# Reading an antibody interface on a 4Fe-4S ferredoxin-type domain

The surface covered by this antibody Fv combines a helix rich in aromatic side chains, a neighbouring hydrophobic helix and an acidic edge. It belongs to a 4Fe-4S ferredoxin-type domain-containing protein from Chloroflexota. All structures and outcomes here are computed predictions, and none is a measurement.

Target: MENTLRSERKATEPSRIVFNRDRCKGCSYCVYFCAKEVLEMSEETNQKGYLLPKVADESKCSGCRLCEAICPDFALRVISANADEEE

Starting antibody: VH: QVQLVQSGAEVKKPGSSVKVSCKASGGSFRNSVISWVRQAPGQGLEWMGGIIPMSDSANYAQKFQGRVTITADESTSTAYMELSSLRSEDTAVYYCARLDLVYDDEDGSIRLTKPIWGQGTTVTVSS VL: QSALTQPASVSASPGQSITISCTGTSSDVGRLYLVSWYQQHPGKAPKLLIFDTSERPSGVSHRFSGSKSGNTASLTISGLQAEDEADYYCSSPAKSGKEVFGTGTKVTVL

In silico complex, binder last:
């Protein structure tokens, strides 16, 4: 009985990546450093003409937050499905 | 300033393996991308694979998938490339190259440095 | 595995200007970003000429310049000199620590 609950809790939902399109200047650092191939550069530009990244495969995201930490323009956030991130 | 020093030249028999090291001095090894690039005689530059030490995640060119292993040892600031099942066409100079993320101390902004290359390691595969 | 497309060779007389193109044709590359250019003389290691698309390292002649338009990066060599005879390669980072190299261009000074 006890191990059933732990097994079900291991099936955590993936983290979600959200972008502030207006801040992004298209440096591609988040794409380059994402080890899990979650991100790629899109063909879409923002109003200032910068190419934007997009999520290619959100299910591969480990929630490491490296992309958030390295963004020089503070243009993305990683939202944890488990919502205990303020610790 | 970052410097990359590679291990010395090697002569190998077909079917054996080679492991080339790339030791970094300076910079933040953890906050880098380290690539391995080779050049056979008379040929162009060929990317073999790379590693992001922070995540210990390596990616390989399809041509080398299954034969190449790239690793990083953060404690010694050293990356390794091992190529197995060597053939004569693996005779080449093998380079490591590195890009670092750096932080500006004043405003916390981030930029990539220029690429830095190791001196190259000649591997000769002959029977 | 994809490569960036470069012309196989370019030739010109001393004093002329040449431009070497570097075009991405693979979905793994997408658009060219952080393009580097390398010069390689026979028997020597590659030398970095341009990084971050247009930045020149200290000690590199101002005759070398880099630019990008769309999915094509360009290296321009102005005032061509005999010592510019070499092979030239572009490269671009791709996703997740991958890197794509150009096919190489042999420059001949006539």

Numbering is sequential along each chain. Antibody residues are marked heavy or light, and all others are the target's. Each mutant is built on and compared with the template, the best design so far.

## The light chain loops

Problem: What does light L34I, in CDR-L1, do?

Solution: Predicted affinity decreases. The leucine rests against target Y29, while the mutant cannot be placed reliably. Branching nearer the backbone may spoil the fit against the ring, though that is uncertain.

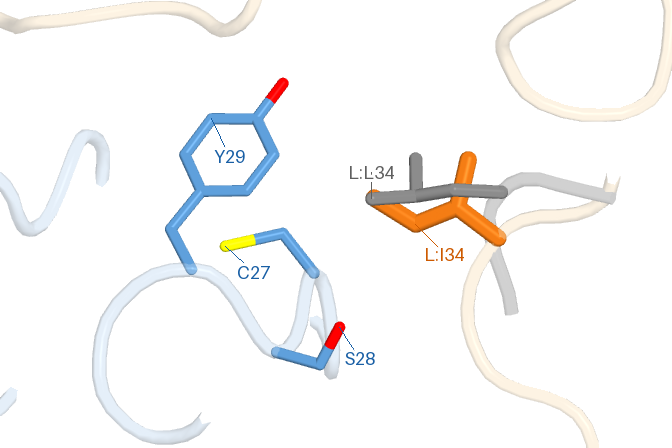
Light L34I is shown with the old side chain gray, the new one orange and target C27, S28 and Y29 blue. In every panel, a dashed line is a polar contact in that particular model; some don't hold up in repeat predictions, and the text doesn't count them.

Problem: How does light K95R, in CDR-L3, fare?

Solution: It is predicted to be advantageous and becomes the template. Arginine keeps the lysine's salt bridge to target E40 and adds contact with V31, although heavy I110 leaves target Y29. Its broader tip probably lets it pair with the acid while covering more surface.

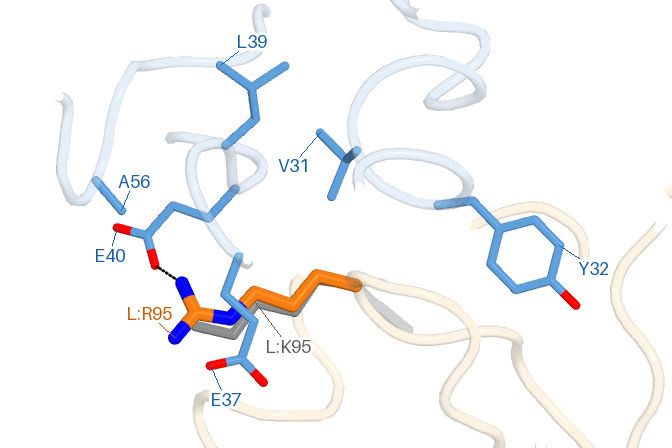
Light K95R appears with target V31, E37, L39 and E40.

## Around the aromatic helix

Problem: What follows from heavy L112V, in CDR-H3?

Solution: The mutation is predicted to be damaging. Leucine touches target Y29, Y32 and F33, and its backbone hydrogen-bonds to Y29. Valine keeps only the packing against Y29, probably for lack of reach. Light R31 also loses its contact with target M41 and its salt bridge to E43.

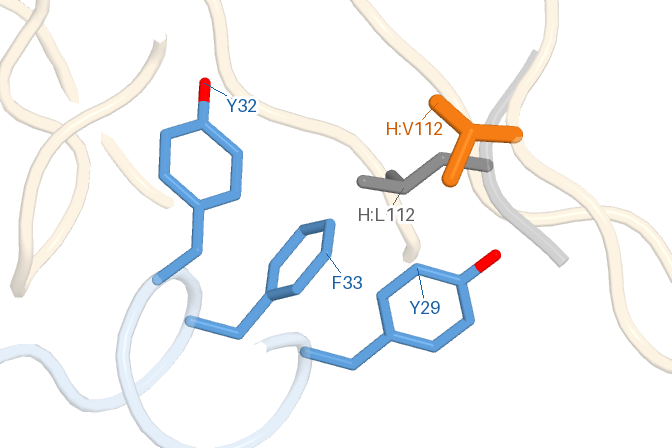
Heavy L112V is drawn beside target Y29, Y32 and F33.

Problem: What happens with heavy V33I in CDR-H1 plus light A94M in CDR-L3?

Solution: Predicted affinity decreases sharply. Heavy 33 still meets target Y32 and F33, and light 94 still only grazes Y32, so the contacts do not explain the loss. Both side chains grow, but neither can be blamed alone.

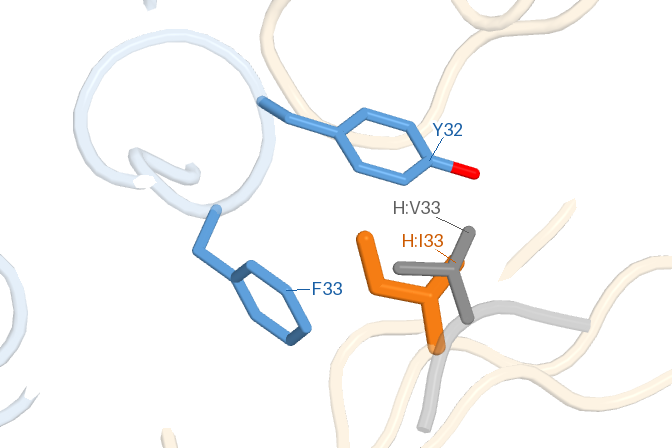
Heavy V33I is shown with target Y32 and F33.

Problem: What does light A94G do on its own?

Solution: It is predicted to be severely damaging. Alanine has only marginal contact with target Y32, yet the glycine mutant has no dependable binding mode. Alanine may help hold CDR-L3 in shape.

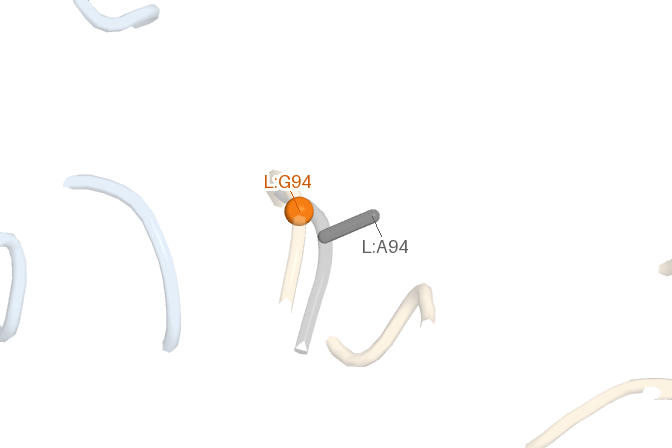
Light A94G appears with no target residue near enough to draw.

Problem: How does heavy L112I fare with light R31T, in CDR-L1?

Solution: A large decrease in predicted affinity results. Isoleucine still touches target Y29 and F33, but loses Y32 and the backbone hydrogen bond. Threonine merely brushes target L51, where arginine lay against M41 and L51 and paired with E43. Heavy I52 also leaves target F33, and heavy L101 leaves Y29. Either mutation could be responsible.

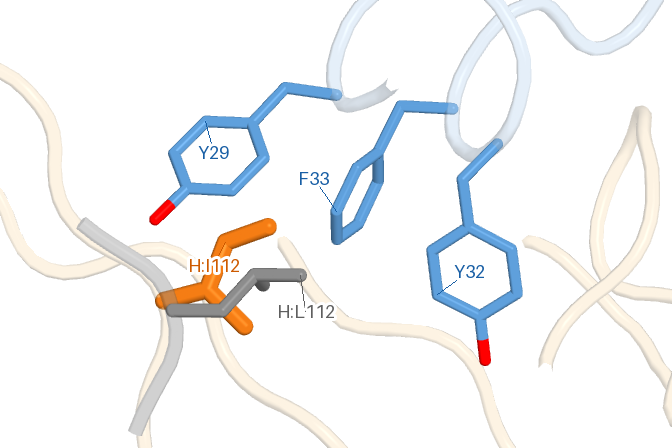
Heavy L112I is drawn with target Y29, Y32 and F33.

Problem: What about heavy L99M, in CDR-H3, together with light L34I?

Solution: The pair is predicted to be strongly damaging. Methionine keeps the contact with target Y32, but light 34 trades Y29 for a faint touch on C27, and heavy L101 loses Y29 too. Light L34I is unfavorable alone and probably contributes, while the methionine's own effect is untested.

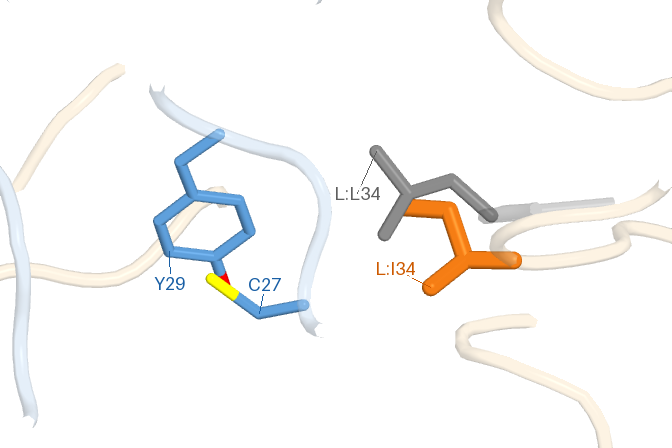
Light L34I is shown near target C27 and Y29.

## The CDR-L3 and CDR-H3 loops

Problem: What is the effect of light S96G, in CDR-L3?

Solution: Predicted affinity increases, and the mutation joins the template. Serine hydrogen-bonds to the target backbone at V31, Y32, C34 and E37, whereas glycine keeps only the bond to V31. However, light R95 gains packing and a salt bridge with target E37, and heavy N59 bonds to the backbone of A35. Removing the side chain may let these neighbours settle closer.

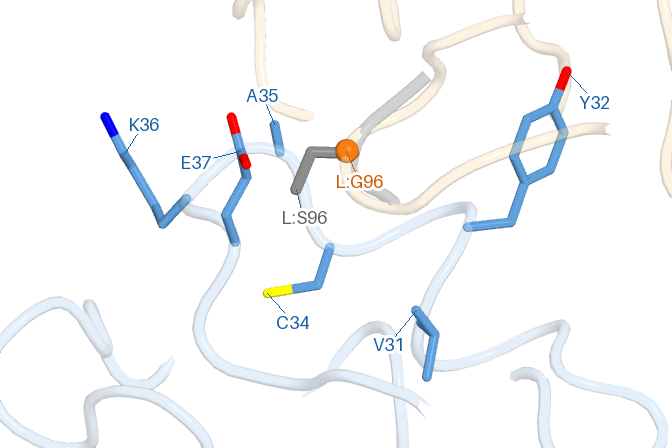
Light S96G appears with target V31, Y32, C34, A35 and E37.

Problem: What does heavy L101F, in CDR-H3, do?

Solution: It is predicted to be tolerated, and the template stays. The ring keeps target I70 but exchanges Y29 and F33 for L66. As the antibody shifts, heavy I52 moves from target A35 to L66, heavy M54 and heavy Y103 reach A69, and heavy V33 and heavy L99 lose Y32. Gains on one helix seem to offset losses on the other.

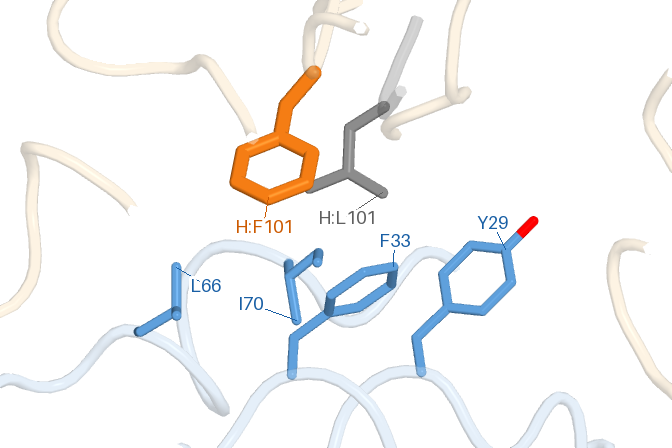
Heavy L101F is drawn among target Y29, F33, L66 and I70.

Problem: How does light G96L fare?

Solution: Predicted affinity decreases greatly. Glycine makes a backbone hydrogen bond with target V31, whereas the mutant yields no trustworthy complex. So close an approach probably leaves little room for leucine.

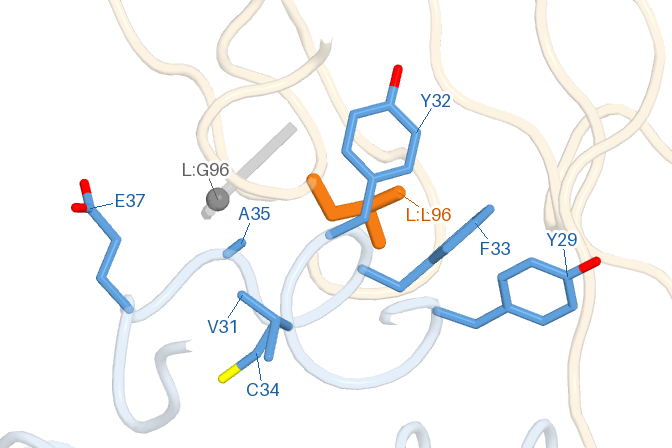
Light G96L is laid onto the earlier design's pose, beside target V31, Y32, C34 and E37.

## The flanks of the aromatic helix

Problem: What follows from heavy S32K in CDR-H1 plus light R31Q?

Solution: Together they are predicted to be damaging. Lysine loses the serine's slight touch on target F33. Glutamine retains M41 but lacks the arginine's salt bridge to E43 and hydrogen bond to the S42 backbone. The antibody also shifts: heavy V33 and heavy L101 leave target F33, and heavy L99 leaves Y32, despite new CDR-H3 contacts with C27, Y29 and Y32. The two mutations' effects cannot be separated.

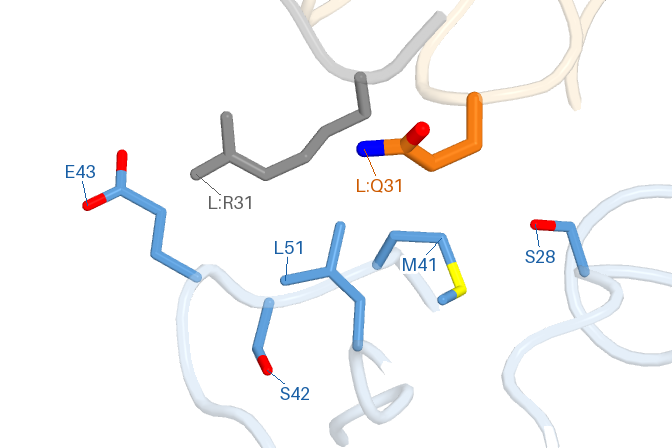
Light R31Q is shown with target M41, S42, E43 and L51.

Problem: What happens with heavy I110Y in CDR-H3 plus light G97L in CDR-L3?

Solution: This mutant is predicted to be advantageous, and both mutations are carried forward. Tyrosine covers target A69 as well as I70. Leucine keeps the backbone bond to Y32 and adds contact with F33 and A35. Nearby, heavy I52 moves from target A35 to L66, heavy N59 switches from A35 to E37, light R95 bonds to the E37 backbone, and heavy L112 loses its hydrogen bond to Y29. Both larger side chains plausibly bury more nonpolar surface, but the credit belongs to the pair.

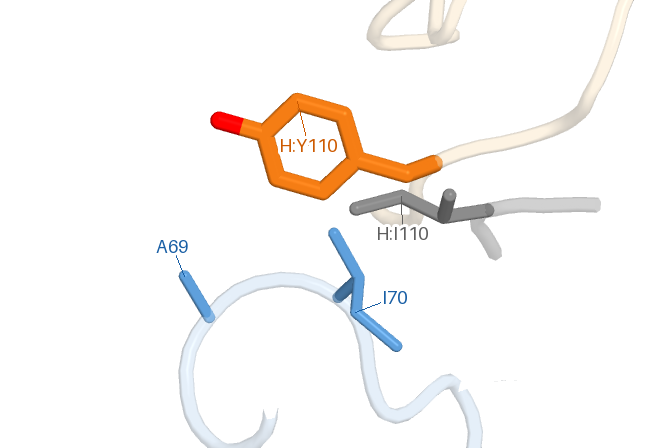
Heavy I110Y appears beside target A69 and I70.

Problem: What does light L97D do?

Solution: Predicted affinity decreases steeply. Leucine lies against target F33 and A35, while the mutant's placement is uncertain. A carboxylate would probably be costly to bury on this nonpolar patch.

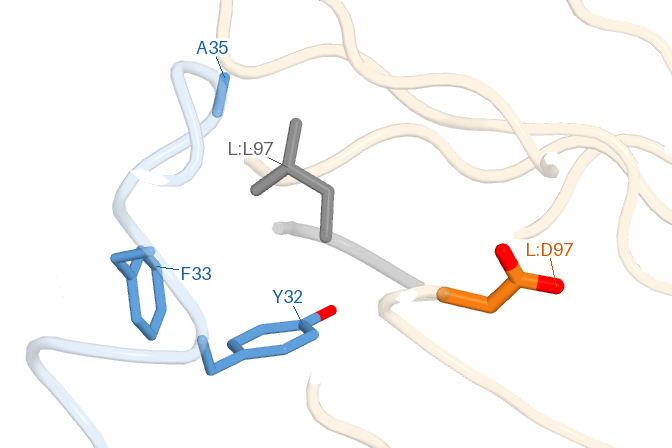
Light L97D is laid onto the earlier design's pose, with target Y32, F33 and A35.

Problem: How does heavy I52R, in CDR-H2, fare with light G96Y?

Solution: The combination is predicted to be highly damaging. Arginine keeps target F33 but loses L66. Tyrosine touches F33, C34, A35 and E37 but gives up the backbone bond to V31. In the shifted complex, heavy N59 loses target E37, heavy L101 loses I70 and light L97 trades F33 for Y32. Crowding at light 96 would agree with light G96L, although the arginine may also contribute.

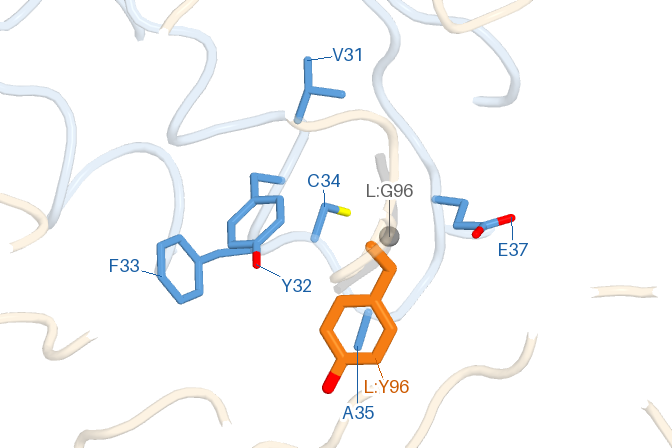
Light G96Y is drawn with target V31, F33, C34, A35 and E37.

## The rim

Problem: What is the effect of heavy R111D, in CDR-H3?

Solution: Predicted affinity is essentially unchanged, so the template stays. Neither side chain holds a lasting target contact, which probably explains why reversing the charge matters little, even though heavy V33 loses target Y32.

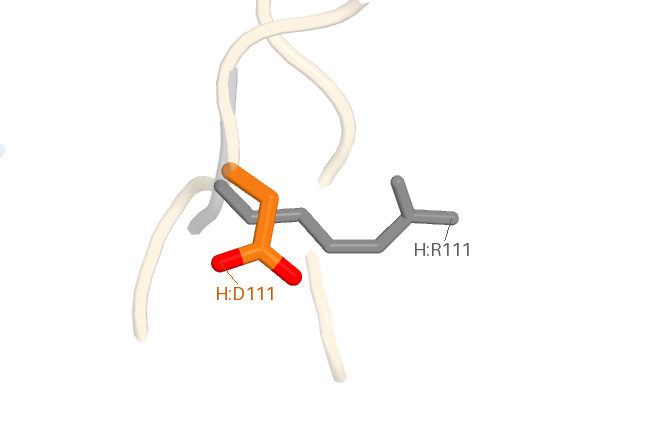
Heavy R111D is shown with no target residue within drawing range.

Problem: What does light R31S do?

Solution: It is predicted to be tolerated and is not carried forward. Both arginine and serine only skim target L51, and heavy L112 regains its backbone bond to Y29. In this template the arginine no longer pairs with target E43, so there seems little to lose.

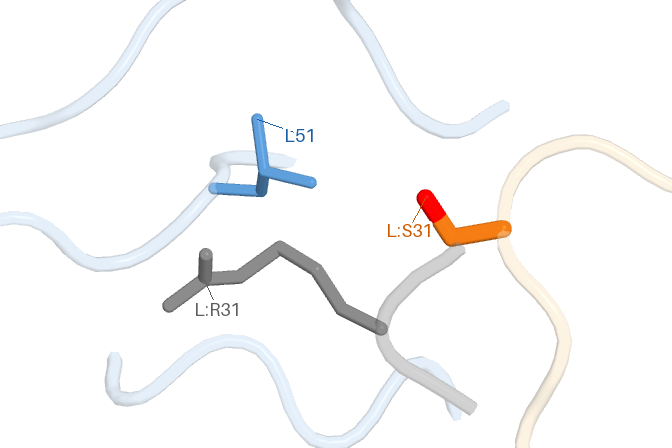
Light R31S appears near target L51, with the old binder laid onto the new pose.

## The whole interface

The best design carries heavy I110Y with light K95R, S96G and G97L. Its predicted affinity is far higher than that of the start, and its interface is modelled with confidence.

Final antibody: VH: QVQLVQSGAEVKKPGSSVKVSCKASGGSFRNSVISWVRQAPGQGLEWMGGIIPMSDSANYAQKFQGRVTITADESTSTAYMELSSLRSEDTAVYYCARLDLVYDDEDGSYRLTKPIWGQGTTVTVSS VL: QSALTQPASVSASPGQSITISCTGTSSDVGRLYLVSWYQQHPGKAPKLLIFDTSERPSGVSHRFSGSKSGNTASLTISGLQAEDEADYYCSSPARGLKEVFGTGTKVTVL

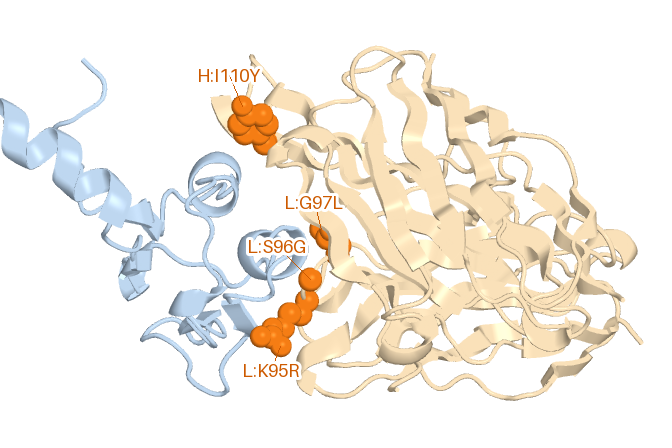
The final complex shows the target in pale blue and the binder in pale orange, with side chains that differ from the start as orange spheres.

## What this target wants

The predictions favor nonpolar cover for target Y29, Y32 and F33, continuing onto L66, A69 and I70. Heavy positions 33, 52, 54, 99, 101, 110 and 112 supply most of it. Leucine is preferred to the beta-branched replacements tried at heavy 112 and light 34, and tyrosine at heavy 110 is favored together with leucine at light 97.

At the acidic edge, target E37 and E40, the favored design places arginine at light 95, supported by light K98 and heavy N59. CDR-L3 does best with alanine at light 94 and glycine at light 96, where the loop lies directly against the target's backbone.

The predictions argue against bulk at light 96, glycine at light 94 and negative charge at light 97. They leave more freedom at heavy 111, and at light 31 once it has no salt bridge to lose.